The target was a VapC family toxin of a type II toxin-antitoxin system from Methylococcaceae.

Target sequence: MVVDSSILIALLLNETDADQYAQILLETDSLFISAVSVVEASMVIEYKKGNVGANKLDELLKLIAPVVIAFDQEQAQLARQAWRQFGKGRHPAKLNFGDCCSYAAARYTDQPLLFKGNDFNQTDIPSVLYHPSQAD

Starting binder sequence: MLSRRERRKKIFELLFARAIKRYRKALEAAAGDEEIRKIILKEIEEQEKVMANIEKEFDEEDEEEEEEEEQ

Co-folded model of the target and the binder:
Amino acid sequence: MVVDSSILIALLLNETDADQYAQILLETDSLFISAVSVVEASMVIEYKKGNVGANKLDELLKLIAPVVIAFDQEQAQLARQAWRQFGKGRHPAKLNFGDCCSYAAARYTDQPLLFKGNDFNQTDIPSVLYHPSQAD
Amino acid sequence: MLSRRERRKKIFELLFARAIKRYRKALEAAAGDEEIRKIILKEIEEQEKVMANIEKEFDEEDEEEEEEEEQ
């Protein structure tokens, strides 16, 4: 699965749903994240918690050890397509820059996306959370 | 029922358990290769250090919060 930066932030800030995400990660062997999502998470956590937040992000990444997907020309095209179809100001999904890059990583790896909130639910990307009842 | 501190601890214990589970699988796959086995055991030690540092940082945060509340 690919994780969006929102999952890292939820874990670092101990948000309400963080234990649900940790349990999902425990059950997953293959974990991916876009390099852009790492940068996005770093900016968010450092704004909120400073250098202490940055250190915690580094330790979290060492602990969960995702495959960090380098952003390349194919993902740039996928992110560009995502913006055209689902971008903020163009579609109710309102994908921002970081969202488009997470979308691209999921399409690039042919993997479902784990994210917080509802933005990606109005896209065609497979969601990890859409399938808890369907996995029965 | 879990406090915020207890929930945070549980979350990171789950993530650590996942890390160790992955390395144990890798160790089984490396049966008979002592060079690769040494590398995997070293990575397990590094994960234990990461988790110990995370726990230390949580204790430091709790002490700071207690000091602020006493002011």

All structures and outcomes were computed rather than measured, with each effect judged by comparing predicted interfaces.

## Trial 1

The swaps I11V and I39A came out ahead in the prediction and were carried forward. On the binder's first helix, the smaller Val11 retained isoleucine's packing against target Ala18, Asp19 and Ala22, while binder Arg7 gained packing against target Glu15 and Thr16. Valine may have let the helix settle closer, although a contribution from position 39, outside the interface on the second helix, could not be excluded.

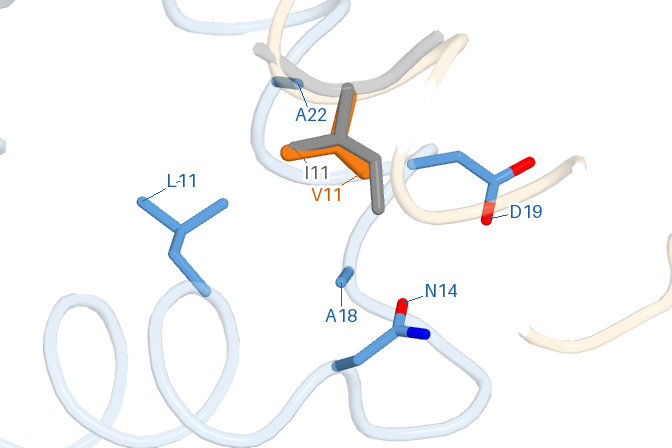
I11V, with the old side chain in gray, the new in orange, and target residues including Ala18, Asp19 and Ala22 in blue. The close-ups each come from a single predicted structure, whose polar contacts are dashed; the text counts only contacts that most of the models share.

## Trial 2

L14N was far inferior to the parent, the best design so far, by the score. Binder Leu14 had rested against target Ala22 and Gln23, and the variant could not be placed reliably. Polar asparagine was probably a poor substitute for that nonpolar packing.

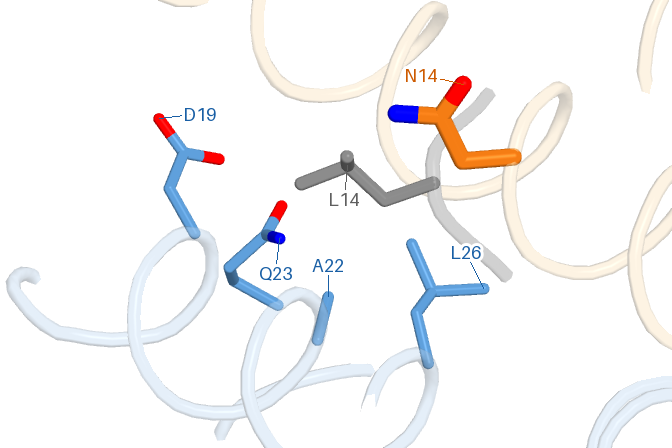
L14N beside target Asp19, Ala22, Gln23 and Leu26.

## Trial 3

R4L with R18N was predicted to be severely damaging. In the parent, binder Arg4 hydrogen-bonded to the backbone of target Leu13 and Asn14, and binder Arg18 to that of target Leu25, Thr28 and Ile64. Neither replacement offered arginine's long reach as a hydrogen-bond donor, which may explain why no dependable complex emerged.

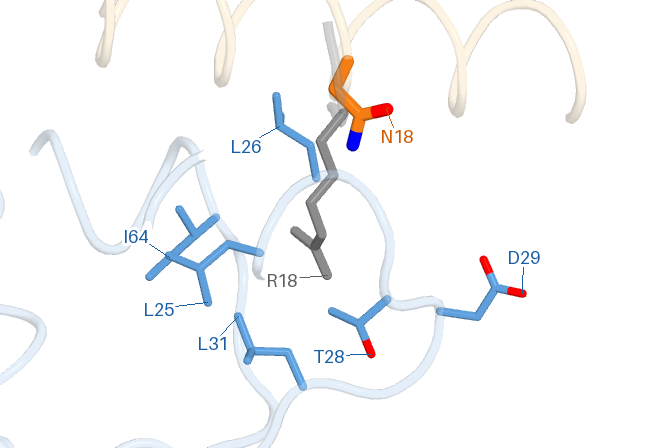
R18N among target Leu25, Leu26, Thr28 and Ile64.

## Trial 4

R8Q, K25Q and E57T were together strongly disfavored by the calculation. Binder Arg8 had hydrogen-bonded to the backbone of target Leu12, and binder Lys25 had formed a salt bridge with target Asp29. Removing these basic side chains perhaps outweighed any relief of repulsion between binder Glu57 and target Glu59, but the variant's placement was too uncertain to tell.

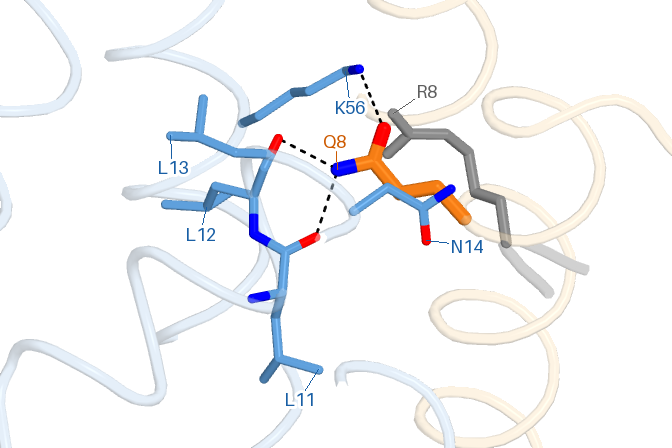
R8Q near target Leu12, Leu13 and Asn14.

## Trial 5

K10Q plus Q47E came out behind in the prediction. Binder position 10 lost its salt bridge to target Asp19. On the second helix, binder Gln47 had hydrogen-bonded to the backbone of target Lys62 and leaned on Leu63, whereas glutamate, which lacks the amide donor, only grazed them. Either loss could have been responsible.

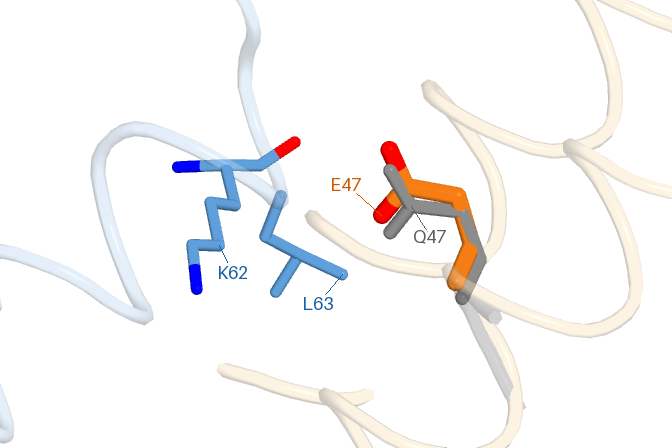
Q47E beside target Lys62 and Leu63.

## Trial 6

R7K, R18K and F58L were predicted to be very harmful, leaving the binding arrangement unresolved. Binder Arg7 had hydrogen-bonded to the target loop at Asn14 and Glu15, binder Arg18 had engaged the target backbone, and binder Phe58 had lain against target Lys56. Lysine preserved the charge, so arginine's hydrogen-bonding geometry may have mattered, though the lost aromatic ring was another possible cause.

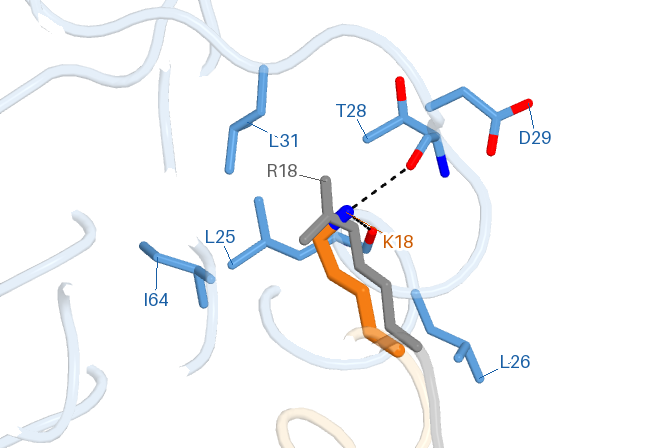
R18K with target Leu25, Leu26, Thr28 and Ile64.

## Trial 7

With R8I and E61W, the design fell far behind in the prediction. The swaps removed the binder side chains that had hydrogen-bonded to target Leu12 and paired with target Lys49 and Lys56, respectively. Hydrophobic replacements presumably suited these polar roles poorly, but there was no trustworthy model of their contacts.

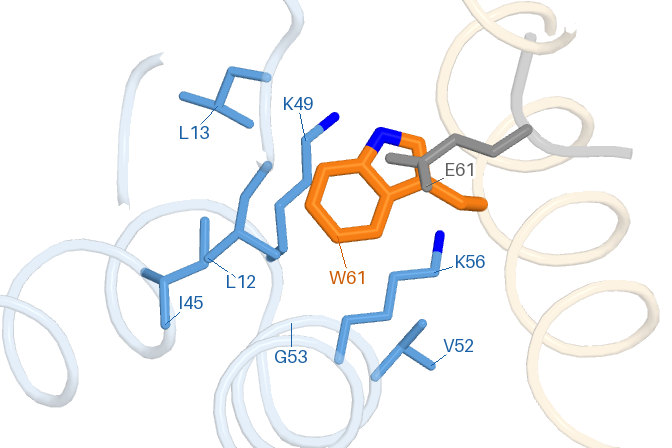
E61W near target Lys49, Val52 and Lys56.

## Trial 8

The single swap F12W was predicted to be advantageous and entered the parent. Binder Phe12 had touched only target Leu63, while tryptophan reached target Leu12 and Leu60 as well. Nearby, binder Leu15 exchanged contact with target Leu25 for Leu60. The larger ring apparently covered this leucine-rich patch more fully.

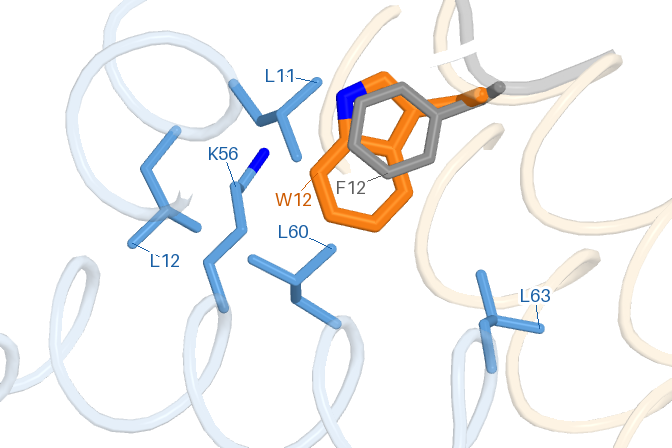
F12W among target Leu12, Lys56, Leu60 and Leu63.

## Trial 9

The combination of R4A, A19L and E61Y was inferior by the score. Binder Ala4 kept a main-chain hydrogen bond to target Asn14 but lost those made by the arginine side chain. Binder Tyr61 packed against target Lys49 and Val52 in place of the salt bridge to Lys56, and binder position 19 still met target Leu63. The new packing seemingly did not repay the polar losses.

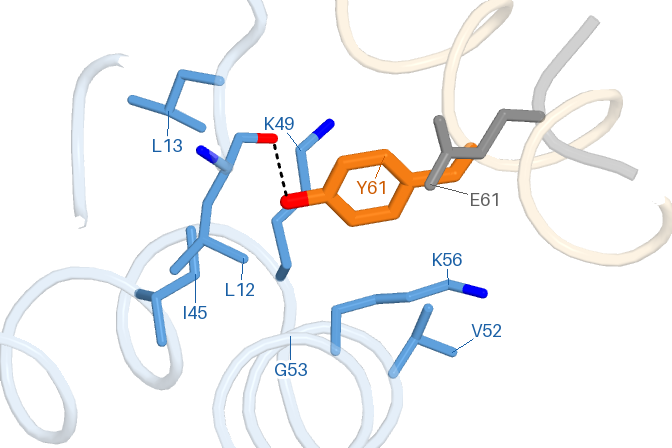
E61Y near target Lys49, Val52 and Lys56, with the old binder superimposed on the new pose.

## Trial 10

K21R was predicted to be harmless, but offered no clear gain and was not retained. Binder Lys21 had hydrogen-bonded to the backbone of target Leu26. Arginine also reached the backbone of target Thr28 and formed a salt bridge with Asp29, so the contacts did not explain the level result.

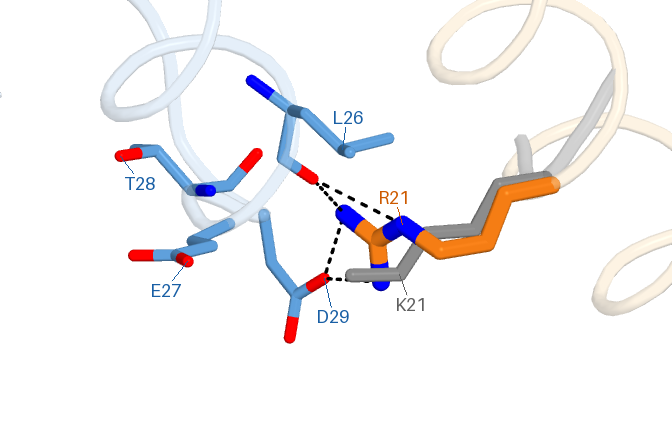
K21R beside target Leu26, Thr28 and Asp29.

## Trial 11

R8I, A19P and E61H were heavily disfavored by the calculation, and no credible docking resulted. The original binder residues had contacted target Asn14, Leu63 and Lys56, respectively. Proline might have distorted the first helix, although changing positions 8 and 61 had been very costly without it in trial 7.

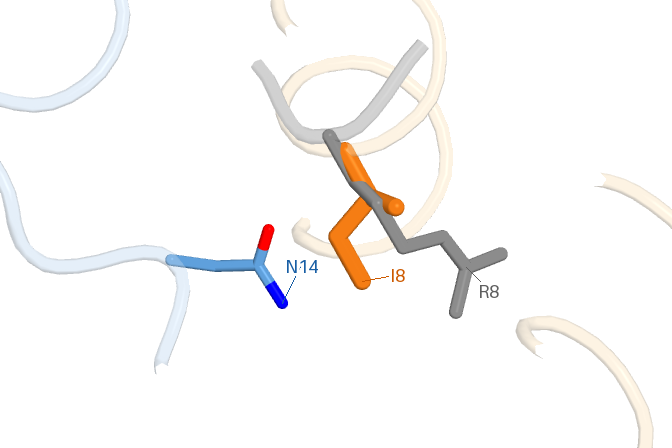
R8I next to target Asn14.

## Trial 12

K21R, V50I and I54V gave a design that was superior by the score and became the parent. Binder Arg21 repeated its contacts from trial 10. On the second helix, binder Ile50 extended valine's packing from target Glu59 to Lys62 and Leu63, while binder Val54 stayed against target Glu59. Because K21R alone had been neutral, the gain probably involved one or both second-helix swaps.

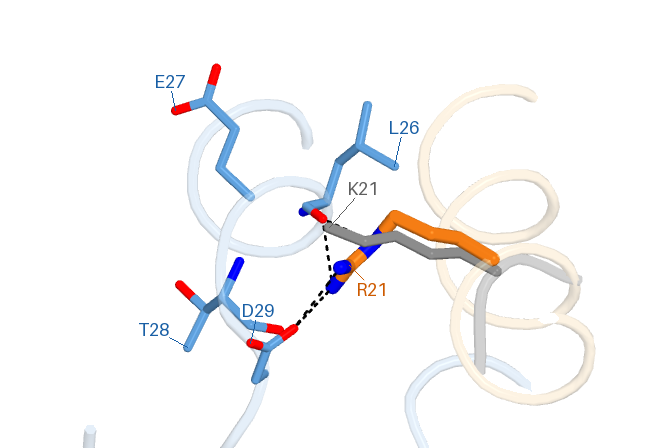
K21R with target Leu26, Glu27, Thr28 and Asp29.

## Trial 13

E34T came out level in the prediction, and the parent was kept. Neither side chain at this second-helix binder position made persistent contact with the target, consistent with the lack of effect.

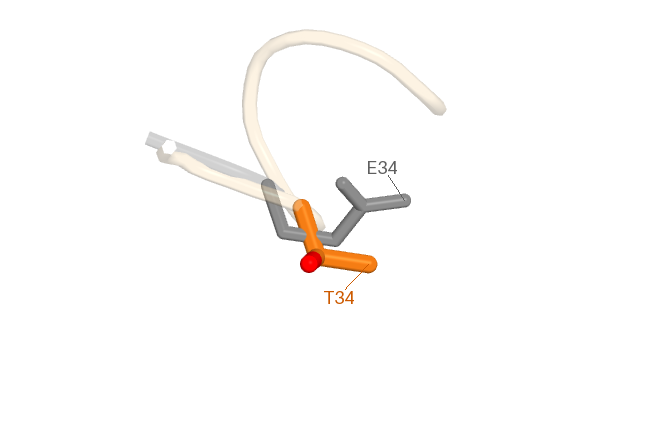
E34T, with no target residue near enough to be drawn.

## Trial 14

The pair R4W and V54N was predicted to be harmful. Binder Trp4 lay against target Asn14 without reproducing arginine's side-chain hydrogen bonds, and binder Asn54 traded packing against target Glu59 for a hydrogen bond to Lys56. Binder Arg7, Val11 and Leu15 also lost some packing, suggesting a less snug first helix.

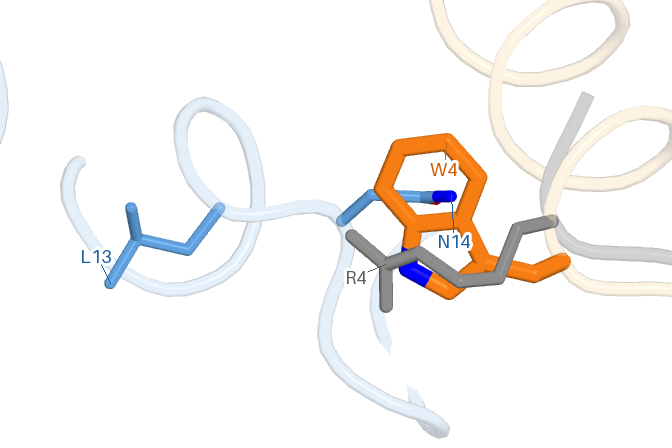
R4W beside target Leu13 and Asn14.

## Trial 15

L15I and K49R were predicted to be tolerated, with no clear benefit, and were not adopted. Binder Ile15 lost leucine's contact with target Ala22 but kept Leu60, Leu63 and Ile64, which may have sufficed. Binder position 49 remained outside the interface.

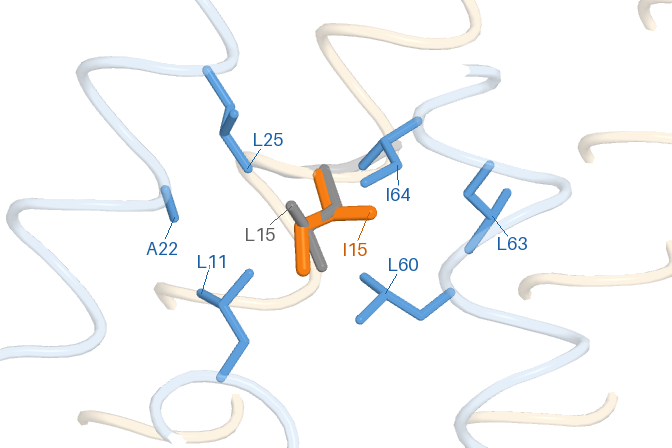
L15I among target Ala22, Leu60, Leu63 and Ile64.

## Trial 16

K10R with V11L was disfavored by the calculation. Binder Arg10 only brushed target Asp19, losing lysine's salt bridge. Binder Leu11 kept target Ala18 and reached target Leu11, but left Asp19 and Ala22. Binder Arg7 also lost part of its hold on the neighboring target loop, so the bulkier side chains may have shifted this end of the helix.

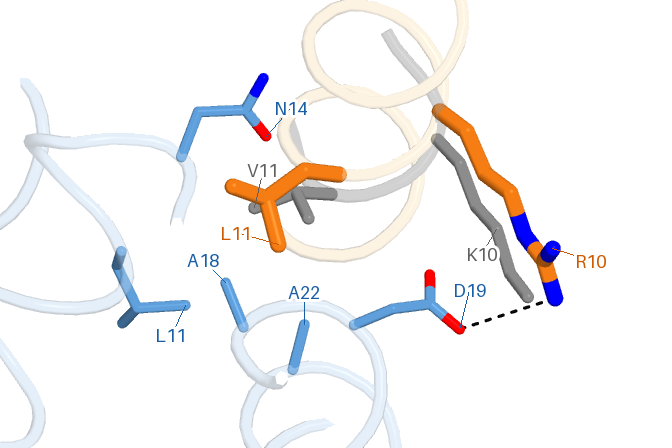
V11L and K10R near target Leu11, Ala18, Asp19 and Ala22.

## Final design and interface preferences

The best design came from trial 12 and carried I11V, F12W, K21R, I39A, V50I and I54V. It was far superior to the start by the score, with a confidently predicted interface.

Final binder sequence: MLSRRERRKKVWELLFARAIRRYRKALEAAAGDEEIRKAILKEIEEQEKIMANVEKEFDEEDEEEEEEEEQ

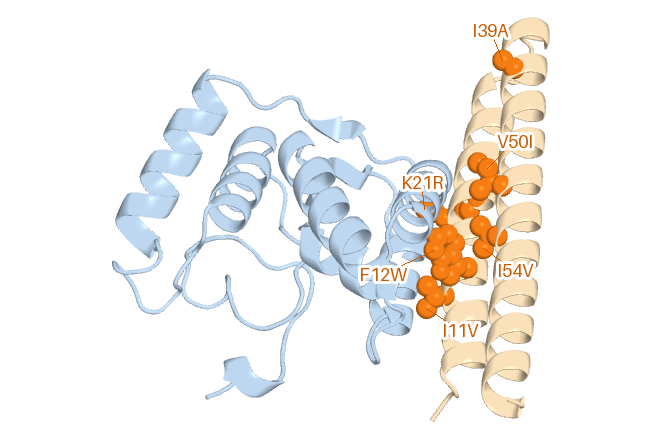
The final complex, with the target in pale blue, the binder in pale orange and side chains differing from the start as orange spheres.

The predictions favored a nonpolar center on the binder's first helix: a large aromatic at position 12 and leucine or isoleucine at 15 against target Leu60 and Leu63, with compact valine at 11 and leucine at 14 beside target Ala22. Basic residues flanked it, with binder Arg4, Arg7 and Arg8 around target Asn14, binder Arg18 bonded to the target backbone, and binder Lys10 and Lys25 paired with target Asp19 and Asp29. The favored second helix supplied an amide at 47 and branched nonpolar side chains at 50 and 54.

The calculations argued against asparagine at binder position 14, and against combinations that replaced those arginines, even with lysine, or removed salt bridges. Only the preferences for binder Trp12 and Leu14 were isolated by single swaps; the others were inferred from grouped swaps and modelled contacts.